Researcher: The target is a bacterial GIY-YIG domain-containing protein.

Target sequence: MQAYVYIMASAPYGTLYTGVTTNLKQRVWQHKSKIDLSCFTARYEVLNLVYYETSQSIQSAIKREKQLKRWRRRWKIELIEKMNLDWRDLYSSI

Starting minibinder: MSSLEKEIIEQLEKLIAELRAQDDILTAIQEKVVAEYEEKERKGKSKKDKKDMKLLIKIFEDLAFIRDKISGKVDILEMIKEEL

Predicted starting complex, target first:
């Protein structure tokens, strides 16, 4: 079963998180629809899909995601900018 | 760097380590969930097996959502450390 490793961002160079899913569109939609604005979380709303890659198995996707989660922020930013220099939200194209 | 700033950094590092340990536990659970899913995919052909496979994917995704939140917290804490 195919799976995806992805990076979400609040803004260019903003808060990042790395995740793994079997359904990328639904997962990103879930983040966009289930995170309500509040005073505390408004600055840290991480809603933009800025990077993703496909894996041929869920197990290999988990392994890759664990690697990326341990990377320095600088290395994640370099990975994003290699394919998405403008930090565009990729959600509309998936 | 002041002694207060060093103490703040040490506490942030402790918290980051605790969050990463929680993520490791959740990942280990996900790996077991995926192993069960793959076993049913290879051998199970019944309607119950197919229903169980859908449930296992739902569990995997729910755990992944929790792990996404942990990932964001770790990232914010790392940024705070870099600002000090």
């Amino acid at each position: 079963m195919q799976a995806y490793v992805y990076i979400m961002a609040s803004a260019p160079y903003g808060t990042l998180y790395t995740g793994v899913t079997t359904n990328l569109k639904q997962r990103v939609w879930q983040h966009k629809s289930k995170i309500d604005l509040s005073c505390f979380t408004a600055r840290y709303e991480v809603l933009n899909l800025v990077y993703y890659e496909t894996s041929q198995s869920i197990q290999s996707a988990i392994k890759r995601e664990k690697q990326l989660k341990r990377w320095r922020r600088r290395w994640k930013i370099e990975l994003i900018e290699k394919m998405n220099l403008d930090w565009r939200d990729l959600y509309s194209s998936i | 760097m002041s002694s207060l700033e060093k103490e703040i950094i040490e506490q942030l590092e402790k918290l980051i380590a605790e969050l990463r340990a929680q993520d490791d536990i959740l990942t280990a659970i996900q790996e077991k969930v995926v192993a069960e899913y793959e076993e049913k995919e290879r051998k199970g052909k019944s309607k119950k097996d197919k229903k169980d496979m859908k449930l296992l994917i739902k569990i995997f995704e729910d755990l992944a959502f929790i792990r996404d939140k942990i990932s964001g917290k770790v990232d914010i804490l790392e940024m705070i450390k870099e600002e000090l």

Modeller: All structures and binding effects discussed here are computed, not measured.

Researcher: What do R67K and D68S do in the binder's second helix?

Modeller: The modelled interface improves, making this mutant the baseline. K67 keeps arginine's salt bridge to target E65 and adds a backbone hydrogen bond with target K69. S68 gives up aspartate's hydrogen bonds to target Y6 and H31. Serine may spare the cost of burying a charge, though either mutation could be responsible.

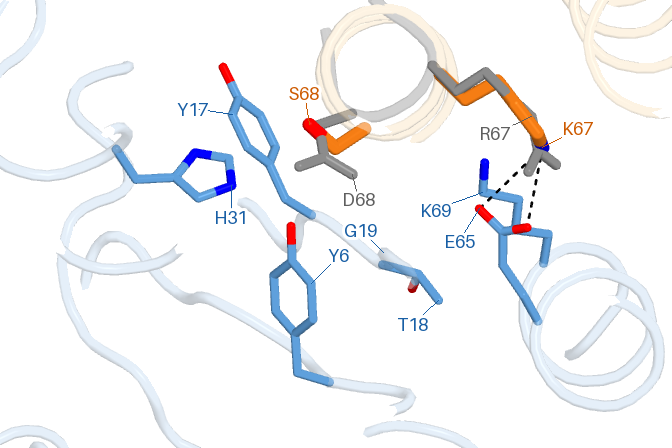
Binder mutations R67K and D68S near target Y6, H31, E65 and K69, with old side chains gray, new ones orange and target residues blue. Dashes in these pictures mark polar contacts in a single prediction; the text follows the consensus of the predictions, so the two can differ.

Researcher: How about D23I in the first helix, with A64I in the second?

Modeller: They are expected to hurt badly, and no reliable complex emerges. Isoleucine cannot reproduce D23's salt bridge to target K69, and its branched side chain may crowd the spot where A64 meets target V20.

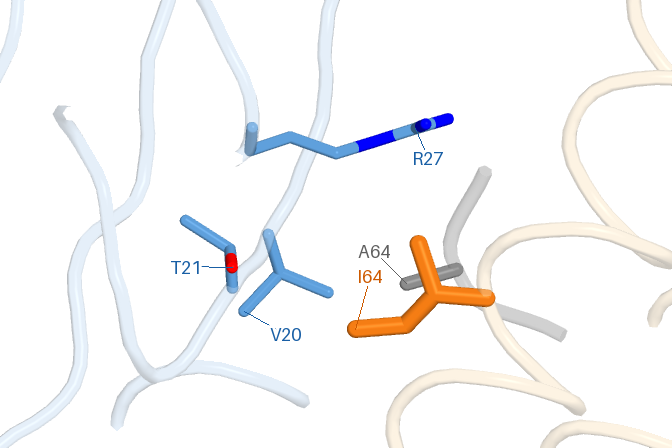
Binder A64I beside target V20, T21 and R27.

Researcher: And F65Y with I76N, both in the second helix?

Modeller: Predicted affinity rises, and both join the baseline. Y65 keeps phenylalanine's contacts with target R27 and H31 and also reaches Q30. N76 trades packing against target T15 and Y44 for a hydrogen bond to T15. Added polarity may suit these polar neighbours, although binder D24 loses its salt bridge to target R70.

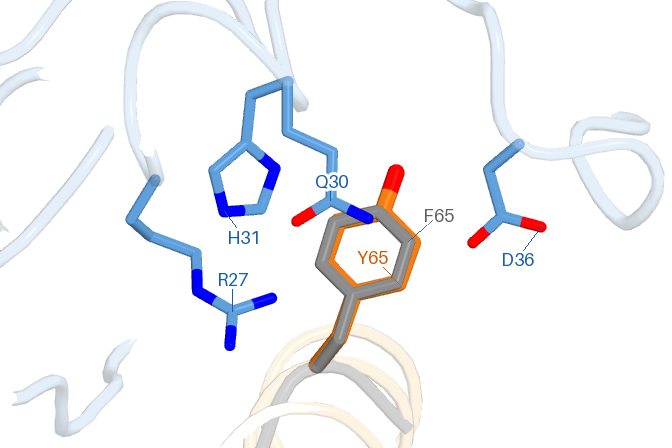
Binder F65Y near target R27, Q30 and H31.

Researcher: What if D23Y is paired with G72Y in the second helix?

Modeller: The modelled interface deteriorates sharply. Y23 swaps the salt bridge to target K69 for packing there and a hydrogen bond to target E65. Where glycine made little contact, Y72 lies against target Y17, Y44 and V46. Its bulk may shift the helix, since binder S71 loses its hydrogen bond to the backbone of target T18.

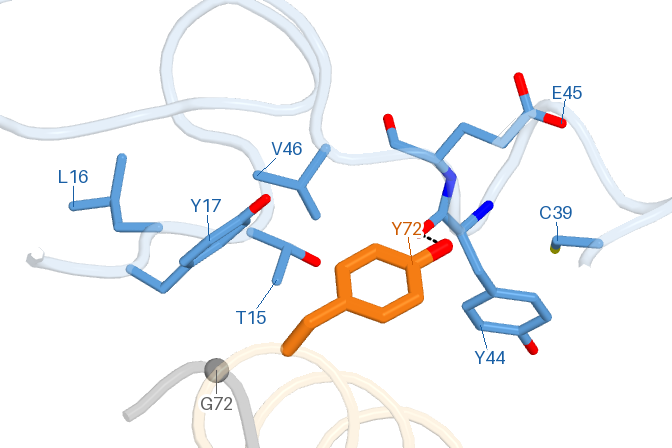
Binder G72Y near target Y17, Y44 and V46.

Researcher: What happens with E61V and N76H along the second helix?

Modeller: They are predicted to destabilize the complex. E61 hydrogen-bonds to target T21 and T22 and forms a salt bridge with target R27, whereas valine retains only the backbone bond to R27. H76 also loses the hydrogen bond to target T15, so both losses plausibly matter.

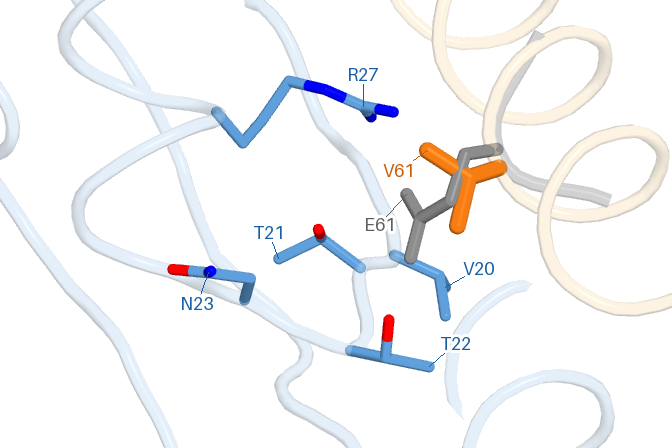
Binder E61V beside target T21, T22 and R27.

Researcher: And D23R with E61A?

Modeller: That pair is predicted to be severely damaging, with no dependable binding pose. Arginine would put a positive charge opposite target K69, while alanine removes the carboxylate that ties target T21, T22 and R27 to the binder.

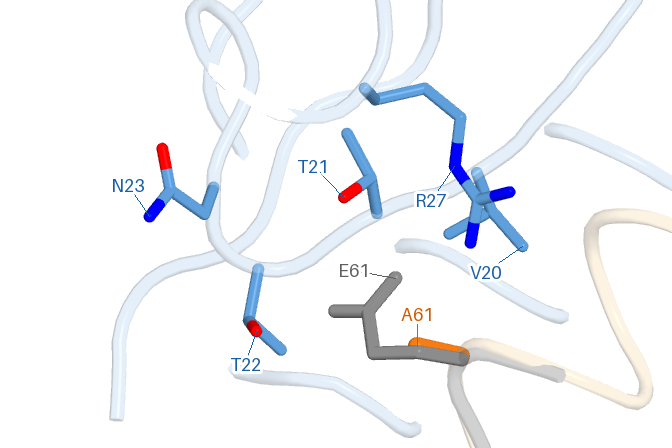
Binder E61A overlaid on the baseline pose, near target T21, T22 and R27.

Researcher: How do K67Y and D75L fare in the second helix?

Modeller: Predicted affinity falls steeply, and the binder's placement becomes uncertain. Tyrosine lacks K67's charge for pairing with target E65. Leucine can supply neither D75's salt bridge to target R73 nor its hydrogen bond to the backbone of target L16.

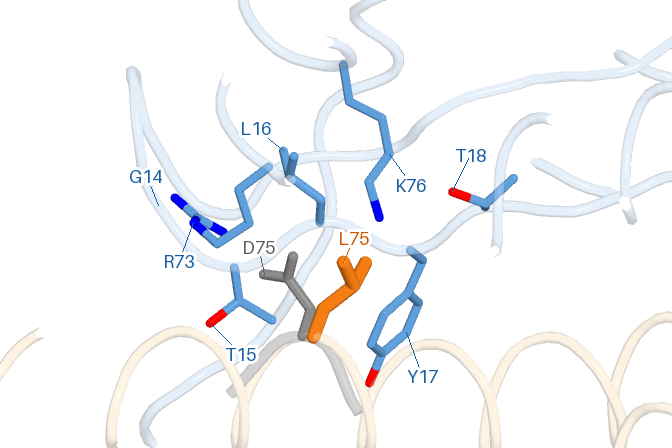
Binder D75L overlaid on the baseline pose, near target L16, R73 and K76.

Researcher: What about A35Q in the first helix, with S68N?

Modeller: This mutant is expected to hurt binding. Position 35 only grazes target Q59 either way. N68 gains hydrogen bonds to target Y6 and H31, but binder A64 loses contact with target V20, and binder Y65 with target Q30 and H31. The larger side chain may displace its neighbours.

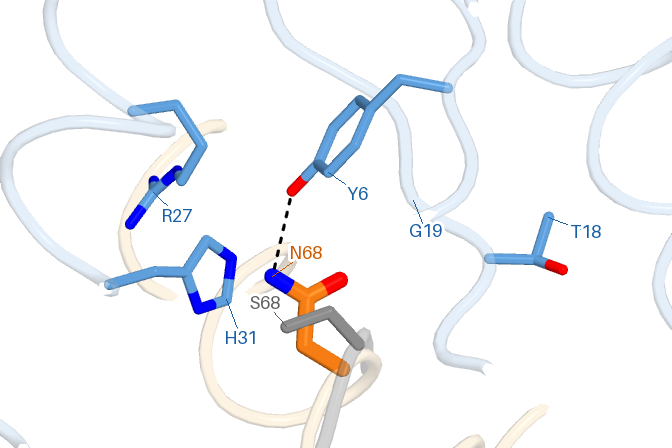
Binder S68N near target Y6, R27 and H31.

Researcher: Suppose we take Y37W in the first helix, with A64M?

Modeller: The modelled interface deteriorates. W37 meets target M1 as tyrosine did, and M64 extends beyond target V20 to E65. However, binder T27, E31 and F60 lose packing against target K66, I62 and T22, respectively, suggesting that extra bulk unseats the helices.

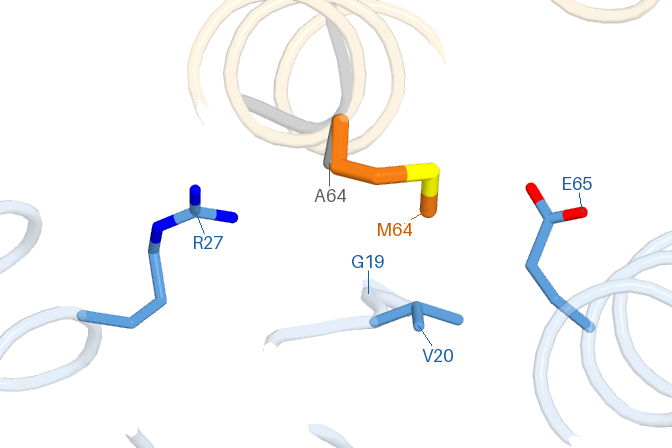
Binder A64M near target V20, R27 and E65.

Researcher: And E61P with E82A, near the binder's C-terminus?

Modeller: They are predicted to destabilize the complex greatly, leaving no credible pose. E82 only skims target R73, so proline is the likelier cause: it removes E61's side-chain bonds and tends to break helices.

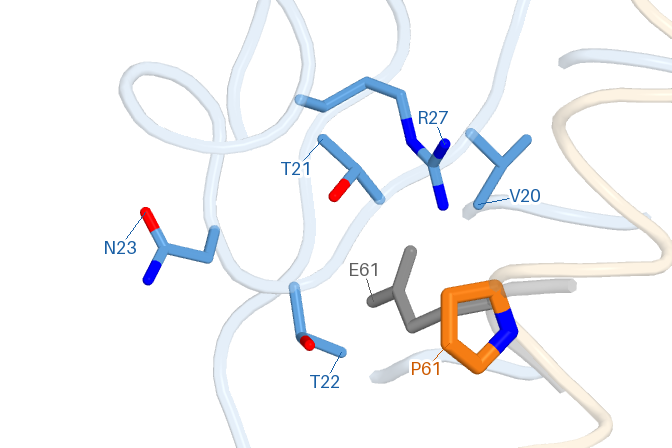
Binder E61P near target T21, T22 and R27.

Researcher: What do A28G and V33A do in the first helix?

Modeller: They are predicted to be advantageous and enter the baseline. Neither position touches the target consistently, before or after, so the contacts don't explain the gain.

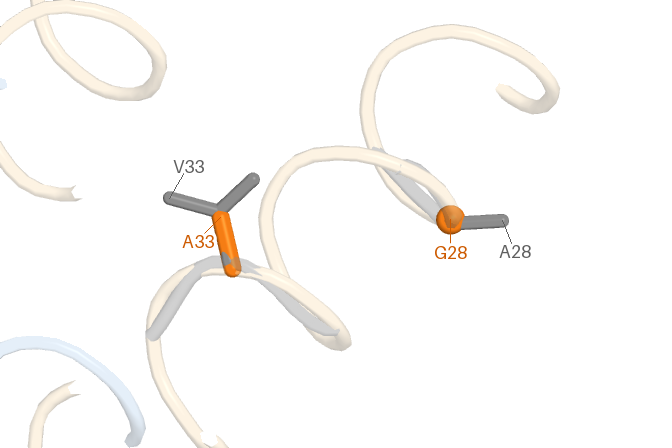
Binder A28G and V33A, with no target residue close enough to draw.

Researcher: How about L15E, also in that helix, with A64G?

Modeller: These are expected to help, and both carry forward. Position 15 makes no lasting target contact. G64 gives up alanine's packing against target V20, while binder E31 gains a salt bridge to target K66 and binder S68 a hydrogen bond to target H31. Glycine may let the helix settle closer, though its effect isn't isolated.

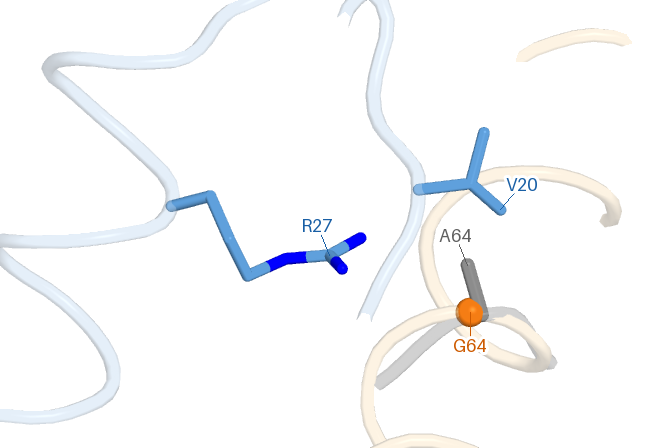
Binder A64G beside target V20 and R27.

Researcher: What comes of E61D with S68D?

Modeller: Predicted affinity falls. D61 preserves glutamate's polar contacts, and D68 adds a hydrogen bond to target Y6 and a salt bridge to target R27. Yet binder T27 loses contact with target K66, and binder K67 and S71 lose interactions with target K69. Shorter reach at 61 or a buried charge at 68 may outweigh the additions.

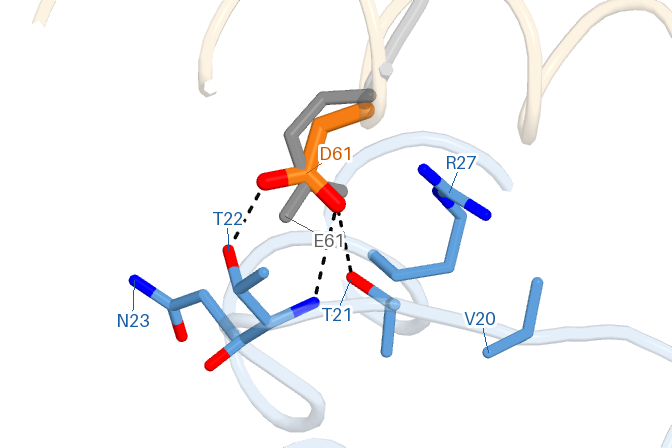
Binder E61D near target T21, T22 and R27.

Researcher: And Y65F with S68A?

Modeller: They are predicted to be tolerated, with little change, so the baseline stays. F65 keeps the ring's contacts with target R27, Q30, H31 and K34, while A68 drops the hydrogen bond to H31. Neither hydroxyl appears essential.

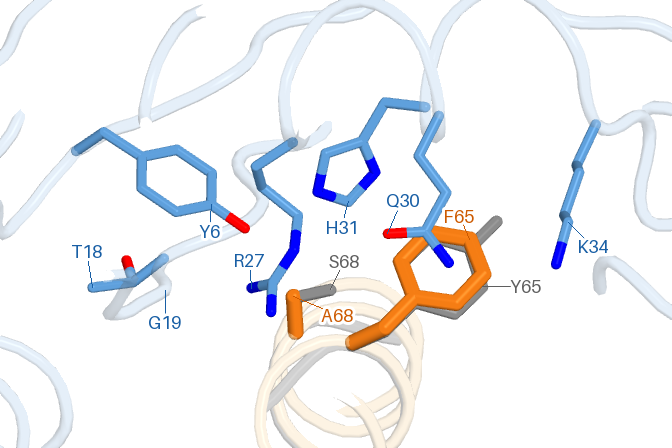
Binder Y65F and S68A near target R27, Q30, H31 and K34.

Researcher: What about Y37E with Y65K?

Modeller: The modelled interface deteriorates drastically, and no trustworthy pose remains. Glutamate replaces the ring resting against target M1. Lysine replaces the ring at 65 with a positive charge near target R27 and K34, which probably repel it.

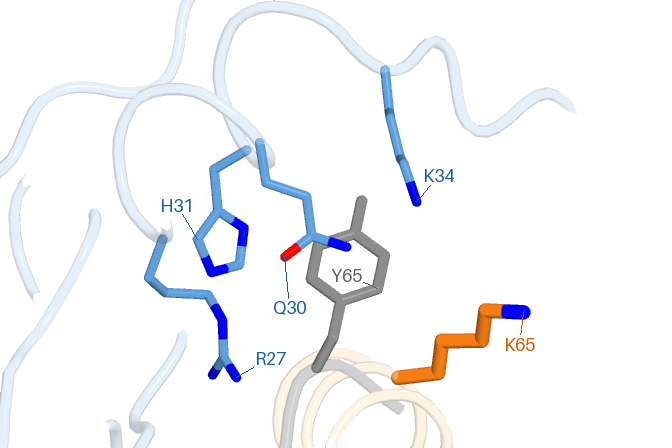
Binder Y65K overlaid on the baseline pose, near target R27, Q30, H31 and K34.

Researcher: And S71Y with E78Y, in the second helix?

Modeller: The pair is predicted to be damaging. Y71 still touches target K69 but loses serine's hydrogen bond to the backbone of target T18. Y78 loses glutamate's faint contact with target R73. Binder S68 and D75 also lose bonds to target H31 and K76, respectively, perhaps because the ring at 71 pushes the helix outward.

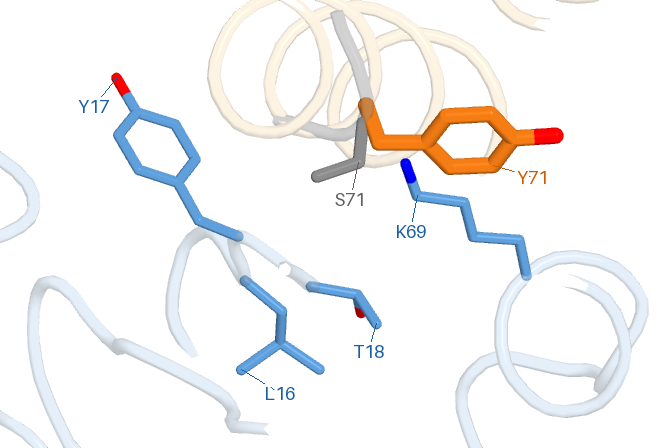
Binder S71Y near target Y17, T18 and K69.

Researcher: Which design comes out best overall?

Modeller: The one carrying L15E, A28G, V33A, A64G, F65Y, R67K, D68S and I76N. Its modelled interface is confident and much improved over the start.

Final sequence: MSSLEKEIIEQLEKEIAELRAQDDILTGIQEKAVAEYEEKERKGKSKKDKKDMKLLIKIFEDLGYIKSKISGKVDNLEMIKEEL

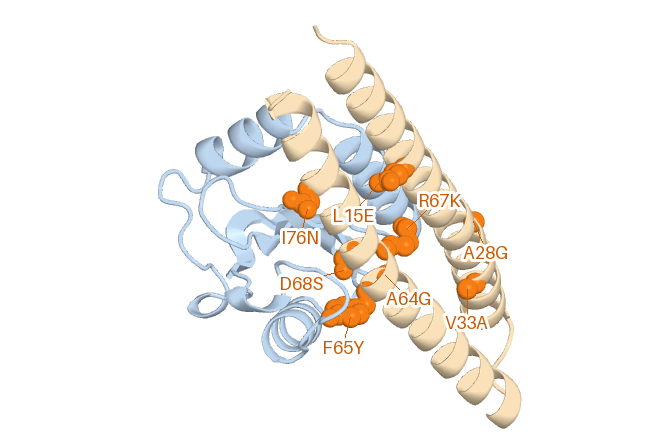
The final complex, with the target pale blue, the binder pale orange and changed side chains as orange spheres.

Researcher: What does this target want from a binder?

Modeller: The predictions favor acidic side chains facing its basic residues: binder D23, D24 and E31 against target K69, R70 and K66, binder E61 against target R27 and nearby T21 and T22, and binder D75 against target R73 and K76. Binder K67 complements target E65.

Hydrophobic contact comes from binder F60 against target V20, I58 and I62, supported by binder V34 against target I58 and binder Y37 against target M1. Position 65 suits an aromatic ring beside target R27 and H31.

Where the second helix crosses the target's strands, the predictions favor small residues: glycine at 64 and 72, serine or alanine at 68, and serine at 71. They argue against bulk there, even when it adds contacts, and against replacing binder D23, E61 or D75. Because the mutations come in pairs, these individual preferences remain inferences.